Q: The target is a ricin-type beta-trefoil lectin domain protein from Streptomycetaceae: MHTTRVTHRLRTGAAALALAGGICVLQPTSAQAAPAPEYWTFRNIYLSGNQCLTGGKIDGGKTSVFMSTCNGSNFQQWDWRGEDSGPYPMKQLQNKATGLCLATDNKSWENNAVWTSRCEWRDGMRFHYNDDQKYIMSALTSYNVFLTARESGAVYSSSESDAARHTWFGSH

The starting minibinder is: QNFEITLEEILEVMRSRLRNFLRRVRRRDSDSSSSSSSSSASASALRSDLRRFVKDMRDFLKVAQRMLQ

Backbone model:
């Protein structure tokens, strides 16, 4: 129930052409096709109405992250990428429209910036969605930082937000 | 597709938080039985968990109330 990864289904296409001196059907190890992205949307329980986690594009290679009306836009669709690491499944969350990855820091107990930028393999860009408890936790474990939204549509991360503000319904 | 949060979804989160709370209570009870740890520390941890659980339920009920307006 907790992990919703696209699972590879290996198709091993080894053509056994014994004794053929020719090259006609030497099948190389098939390149494993990348699994089809399972695009996710995230709604937040605190916001009334139909609001989805959204990334946009701004100058300088970063985008703001905010809540806006759910409309099926590629800016509101996210893909989990990378390898699991640590005690929880922790992956990057990549925006379908921009190709940028969700990021945060943990400089404050109460309110940390959330943005997207070029995908880098670091703790501030790795998150875990717990489908049972409905939270999105940052890999920045020193502060147990959770993705959080408020009624204005602002998105941030926090170690002390109200439960509703850091409760997310992920769908795919 | 309907993206609006439903009362059923809120109730499921509340149920999940209750399940998690009860799991933690059972774990503390087991640890106290098999440990020389102070029962005062165990009682303090339980009170903290209960306080957090009650706060979470109130937060979710506020959301449900807004939906019913």
């Amino acid at each position: 129930m907790h992990t919703t990864r696209v699972t590879h289904r290996l198709r091993t296409g080894a053509a056994a052409l014994a004794l053929a001196g020719g090259i006609c059907v030497l099948q190389p190890t098939s390149a494993q096709a990348a699994p089809a992205p399972e695009y996710w949307t995230f709604r937040n329980i605190y916001l009334s109405g139909n609001q989805c986690l959204t990334g946009g594009k701004i100058d300088g290679g970063k985008t703001s992250v905010f809540m806006s009306t759910c409309n099926g836009s590629n800016f509101q669709q996210w893909d989990w990428r990378g390898e699991d690491s640590g005690p929880y499944p922790m992956k990057q969350l990549q925006n379908k429209a921009t190709g940028l990855c969700l990021a945060t820091d943990n400089k404050s107990w109460e309110n940390n910036a959330v943005w997207t930028s070029r995908c880098e393999w670091r703790d501030g860009m790795r998150f875990h969605y717990n489908d049972d408890q409905k939270y999105i936790m940052s890999a920045l474990t020193s502060y147990n930082v959770f993705l959080t939204a408020r009624e204005s549509g602002a998105v941030y991360s926090s170690s002390e937000s109200d439960a509703a503000r850091h409760t997310w319904f992920g769908s795919h | 597709q309907n993206f609006e949060i439903t009362l059923e979804e809120i109730l499921e989160v509340m149920r999940s938080r209750l399940r998690n709370f009860l799991r933690r209570v059972r774990r503390r009870d087991s640890d106290s039985s098999s440990s020389s740890s102070s029962s005062s520390a165990s009682a303090s941890a339980l009170r903290s968990d209960l306080r957090r659980f009650v706060k979470d339920m109130r937060d979710f009920l506020k959301v449900a109330q807004r939906m019913l307006q």

A: All structures and binding changes here come from computational prediction, not laboratory measurement.

Q: What does the binder substitution pair Ile5→Val/Glu9→Gly do?

A: In the first helix, Ile5 rests against target Arg43, Asn44, Ile45 and Phe169, while Glu9 forms a salt bridge with Arg43 and touches Phe169. Predicted binding is sharply reduced, with no reliable pose. Shrinking both side chains probably removes too much contact, though neither can be blamed alone. The starting design remains the reference, the best so far, on which each round builds.

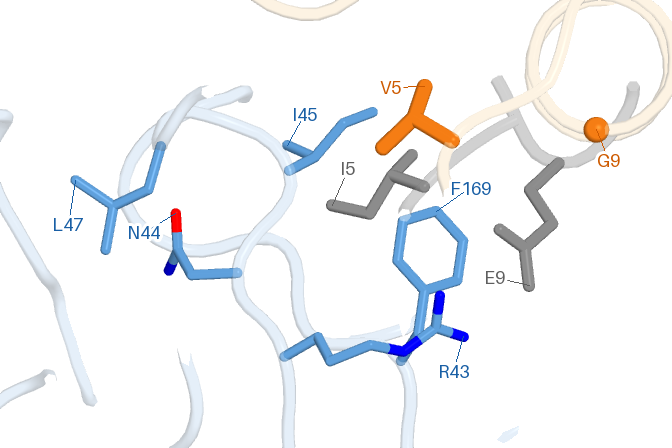
Ile5→Val/Glu9→Gly near target Arg43, Ile45 and Phe169, with old side chains gray, new ones orange and target residues blue. The close-ups each come from a single predicted structure, whose polar contacts are dashed; the text goes by what most predictions agree on, which may be fewer bonds.

Q: What about Ser16→Gly?

A: Ser16, further along that helix, hydrogen-bonds to target Asp132 and Gln133. The modelled interaction gets stronger, making this the reference. Glycine only grazes those residues, but binder Arg17 gains a hydrogen bond to the target's Lys134 backbone, and Asn20 one to Gln133. Removing the side chain may let the helix settle differently, despite some contacts lost elsewhere.

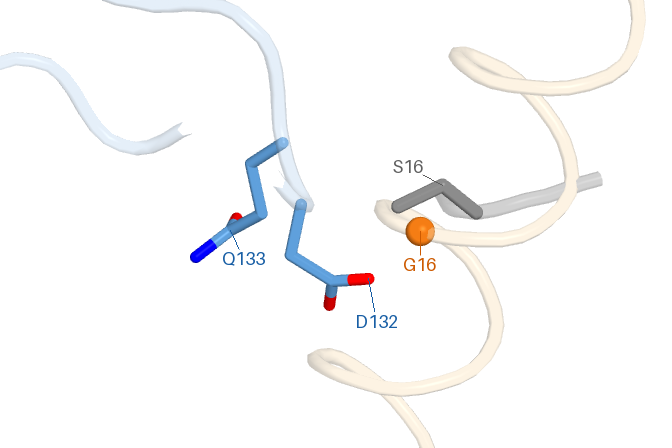
Ser16→Gly beside target Asp132 and Gln133.

Q: How does Ile5→Leu fare?

A: Ile5 now lies against target Ile45 and Phe169. The variant scores far below the reference and has no dependable pose. Leucine is equally large and hydrophobic, so its different branching may be the problem.

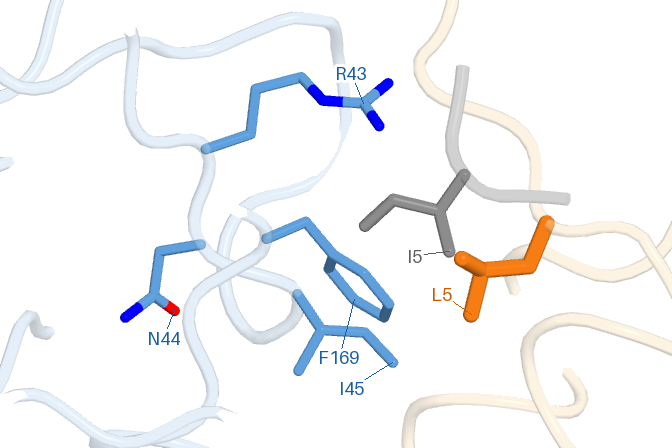
Ile5→Leu near target Arg43, Ile45 and Phe169.

Q: And Asp56→Glu?

A: Asp56, in the second helix, contacts target Ala163. Predicted binding is reduced. Glutamate only brushes Ala163 and Ser161, and its longer reach may bring negative charge nearer the acidic target loop carrying Glu160 and Asp162.

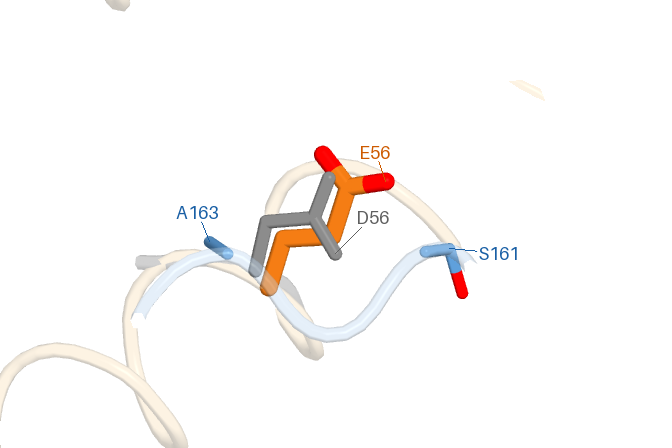
Asp56→Glu beside target Ser161 and Ala163.

Q: What happens with Ile5→Leu/Arg23→Lys?

A: Ile5 meets target Ile45 and Phe169, and Arg23 has only slight contact with target Asp132. The modelled interaction gets much weaker, leaving the pose uncertain. Leucine did this alone, so the round shows only that lysine does not rescue it.

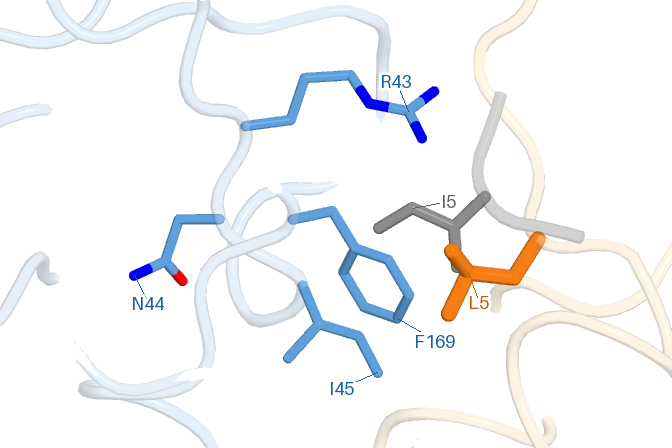
Ile5→Leu near target Asn44, Ile45 and Phe169.

Q: What comes of Ala41→Glu/Val63→Phe?

A: Both are in the second helix, where Ala41 makes no lasting target contact and Val63 touches target Ile45, Tyr46 and Ala164. The pair is predicted to be advantageous and becomes the reference. Phe63 keeps those partners, while Glu41 stays off the interface. The binder shifts: its Phe60 gains contact with target Ala163 and Ala164, Asp59 hydrogen-bonds to the Ala163 backbone, and Ile5 leaves its patch. The ring plausibly fills this hydrophobic site better, but neither substitution is tested alone.

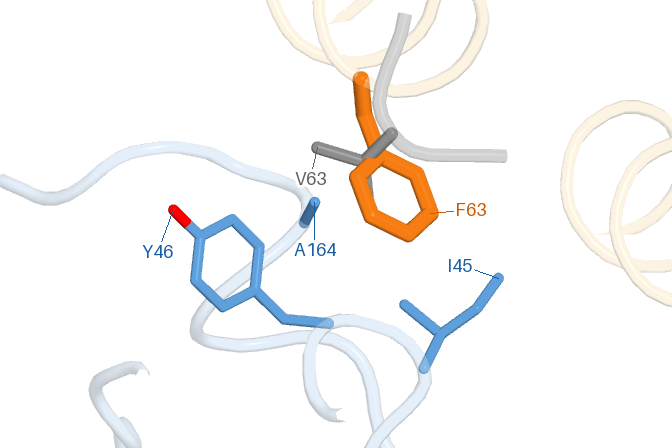
Val63→Phe beside target Ile45, Tyr46 and Ala164.

Q: What does Gln1→Ser do?

A: Gln1, at the binder's tip, has no regular target partner. Predicted binding is essentially unchanged, and the reference stands. Serine finds no partner either, which likely explains it.

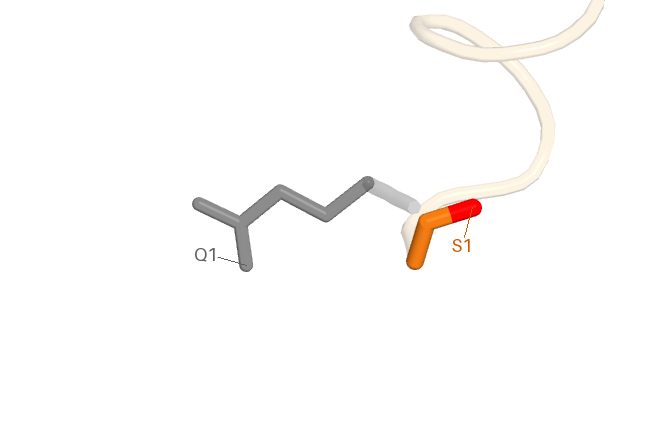
Gln1→Ser, with no target residue close enough to draw.

Q: And Asn2→Lys/Glu4→Gly?

A: Neither residue, at the start of the first helix, consistently touches the target. The variant scores below the reference. Yet Gly4 gains a backbone hydrogen bond to target Arg43, and binder Ile5 returns to target Ile45 and Phe169, so the contacts do not explain the decline.

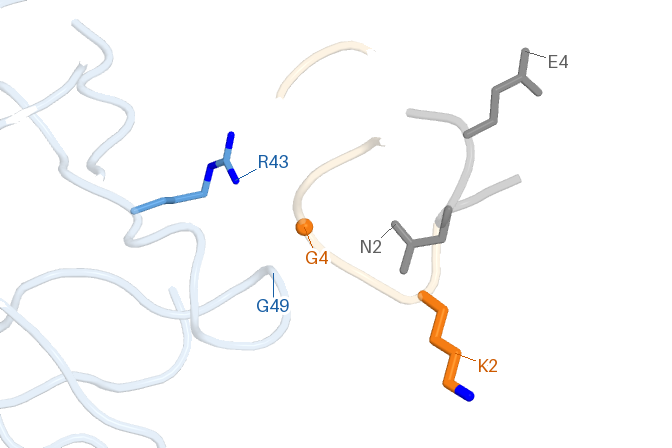
Asn2→Lys/Glu4→Gly near target Arg43 and Gly49.

Q: How about Arg26→Ala?

A: Arg26, late in the first helix, lacks persistent target contacts. The substitution is predicted to be tolerated, without gain. Alanine also stays clear of the target, and it suits a helix.

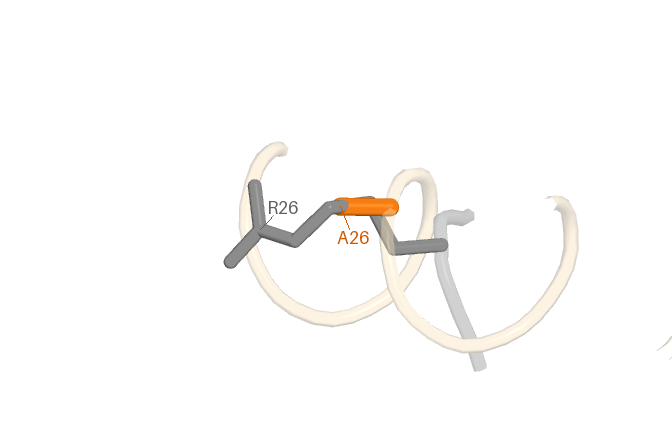
Arg26→Ala, with no target residue near enough to show.

Q: What follows from Glu12→Phe?

A: Glu12, in the first helix, lies against target Lys134 and forms a salt bridge with it. The substitution is predicted to be severely damaging, and no convincing pose emerges. The charge pairing goes, but the likelier trouble may be fitting a rigid, bulky ring here.

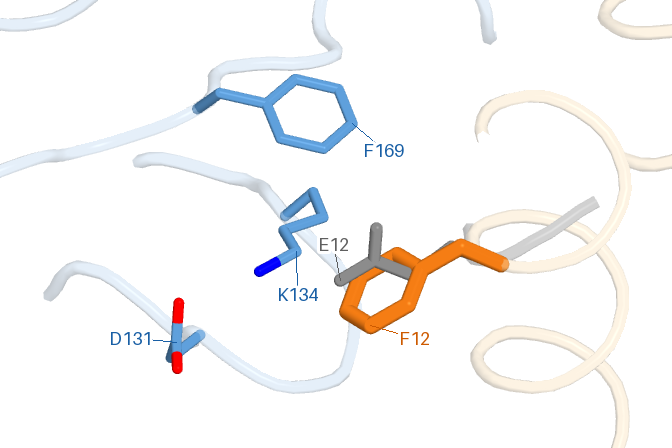
Glu12→Phe near target Asp131, Lys134 and Phe169.

Q: What about Ile10→Glu/Phe63→Leu?

A: Ile10 grazes target Ile45, while Phe63 covers Ile45, Tyr46 and Ala164. Predicted binding is greatly reduced, with no trustworthy placement. A charge beside this hydrophobic patch could be costly, as could losing the ring, and the round cannot separate them.

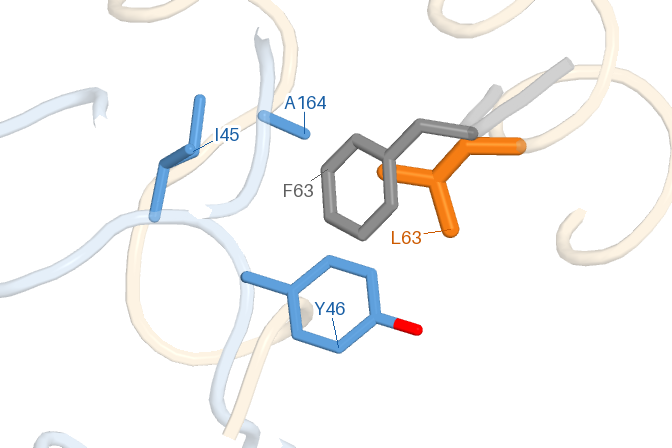
Phe63→Leu near target Ile45, Tyr46 and Ala164.

Q: And Arg28→His/Asp56→Gln?

A: Arg28 sits off the interface, and Asp56 touches target Ala163. The variant scores level with the reference and is not kept. Gln56 retains that contact, His28 makes none, and binder Arg17 gains a hydrogen bond to target His166. Glutamine is about as long as glutamate, hinting that charge mattered in Asp56→Glu, although the surrounding design differs.

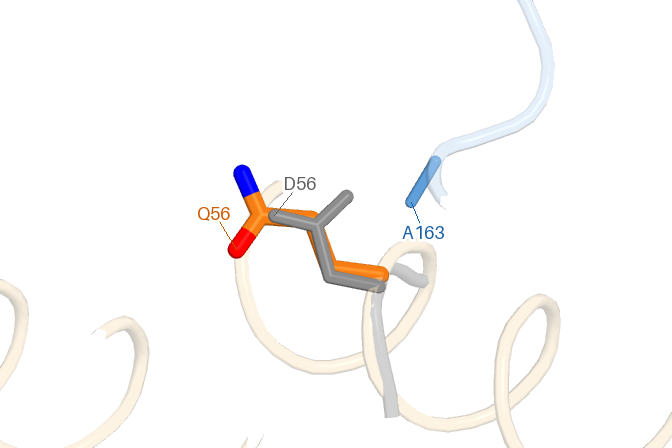
Asp56→Gln beside target Ala163.

Q: What does Arg66→Ile do?

A: Arg66, near the second helix's end, leans on target Tyr46 and forms a salt bridge with Glu151. Predicted binding is about the same, so the reference stays. Isoleucine keeps neither contact, suggesting that these peripheral interactions contribute little.

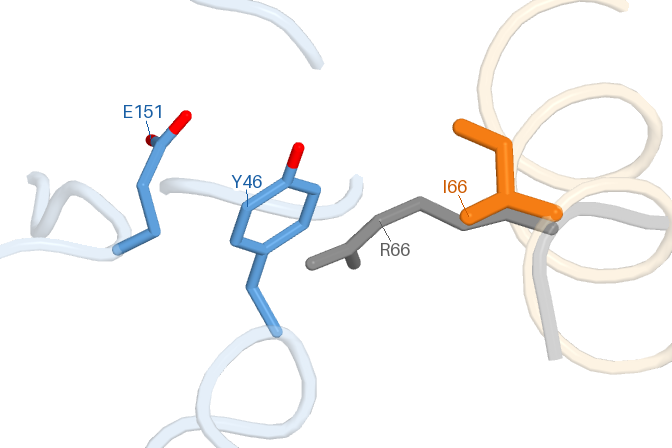
Arg66→Ile near target Tyr46 and Glu151.

Q: How does Arg17→Ser/Phe63→Tyr fare?

A: Arg17 contacts target Gln133 and hydrogen-bonds to its backbone, and Phe63 sits on target Ile45, Tyr46 and Ala164. The modelled interaction gets far weaker, without a credible pose. Serine may be too short to reach Gln133, or tyrosine's hydroxyl may suit the hydrophobic site poorly, or both.

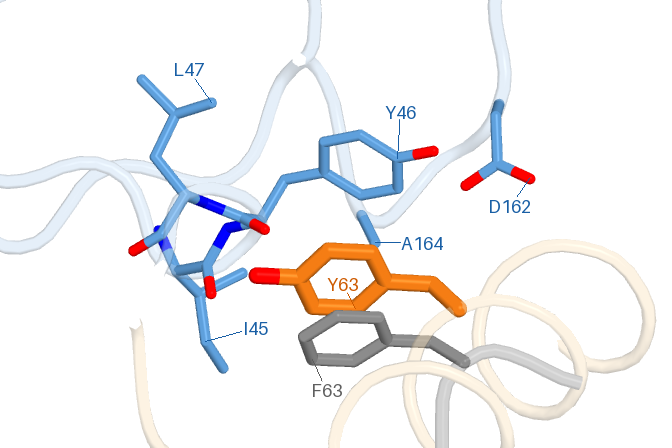
Phe63→Tyr near target Ile45, Tyr46 and Ala164.

Q: What happens with Asp59→Tyr?

A: Asp59 touches target Asp162, despite their like charges, and Ala163, whose backbone it hydrogen-bonds. The substitution is predicted to be damaging. Tyrosine hydrogen-bonds to Asp162 but gives up Ala163, and the binder shifts, gaining contacts near its N-terminus while Phe60 and Arg66 lose some. Disturbing the second helix probably costs more than relieving the repulsion gains.

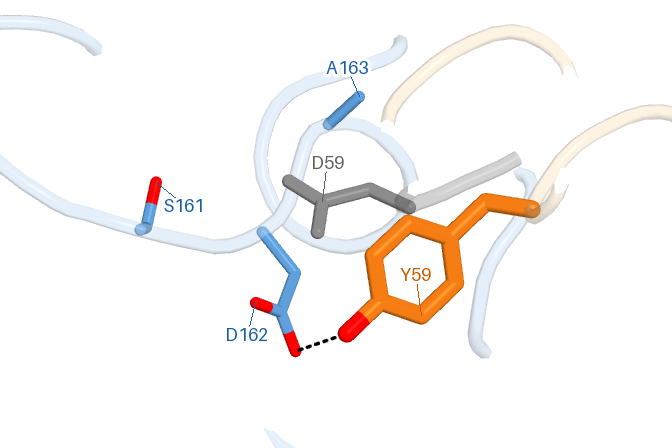
Asp59→Tyr beside target Ser161, Asp162 and Ala163.

Q: And Glu12→Leu?

A: Again this replaces the glutamate paired with target Lys134. It is predicted to be tolerated, leaving the reference in place. Leucine only skims target Lys134 and Phe169. The salt bridge thus looks dispensable, which points to size or shape as phenylalanine's problem here.

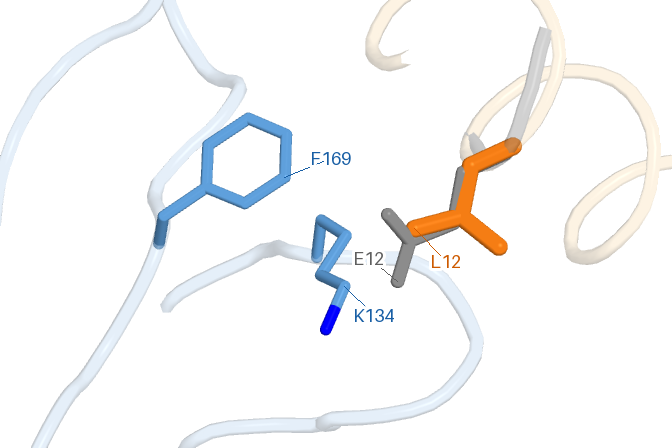
Glu12→Leu near target Lys134 and Phe169.

Q: What about Glu9→Phe/Phe60→Tyr?

A: Glu9 pairs with target Arg43 and touches Phe169, while Phe60 rests on target Ala163 and Ala164. The variant scores below the reference. In a shifted pose, Phe9 meets target Ile45, Lys134 and Phe169, and Tyr60 hydrogen-bonds to target Thr167 but leaves Ala164. The new contacts may not repay the lost Arg43 salt bridge and altered packing, though either substitution could be responsible.

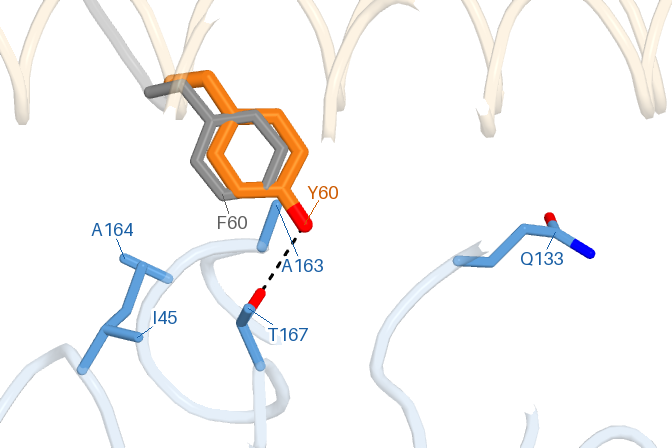
Phe60→Tyr near target Ala163, Ala164 and Thr167.

Q: Which design is best overall?

A: The one carrying Ser16→Gly/Ala41→Glu/Val63→Phe, whose predicted binding is far above the starting design's, with a confidently modelled interface: QNFEITLEEILEVMRGRLRNFLRRVRRRDSDSSSSSSSSSESASALRSDLRRFVKDMRDFLKFAQRMLQ

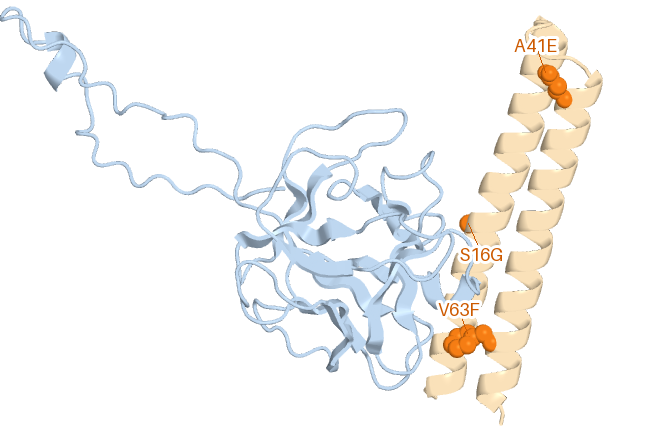
The final complex, with the target pale blue, the binder pale orange and side chains differing from the start as orange spheres.

Q: What does this target want from a binder?

A: The predictions favor hydrophobic cover over the target's Ile45, Tyr46, Ala163 and Ala164, supplied by binder Phe60 and Phe63, with small Asp59 reaching the Ala163 backbone. On the other helix, they favor glycine over serine at 16. The best model also has binder Val13 against target Lys134, Thr167 and Phe169, Glu9 paired with target Arg43, and polar Arg17, Arg19, Asn20 and Arg23 along target Asp132 and Gln133. Most of these are never changed alone, so their individual worth is uncertain.

The predictions disfavor phenylalanine at binder position 12, tyrosine at 59 and, in the earlier pose, leucine at 5 and glutamate at 56. Replacing Glu9, Phe60 or Phe63 also fares badly, though always alongside another substitution. Positions 1, 26, 28 and 66 appear permissive, and the salt bridges from 12 and 66 each look expendable. Overall, the models favor side chains that fit the existing packing over ones that merely add a hydrogen bond.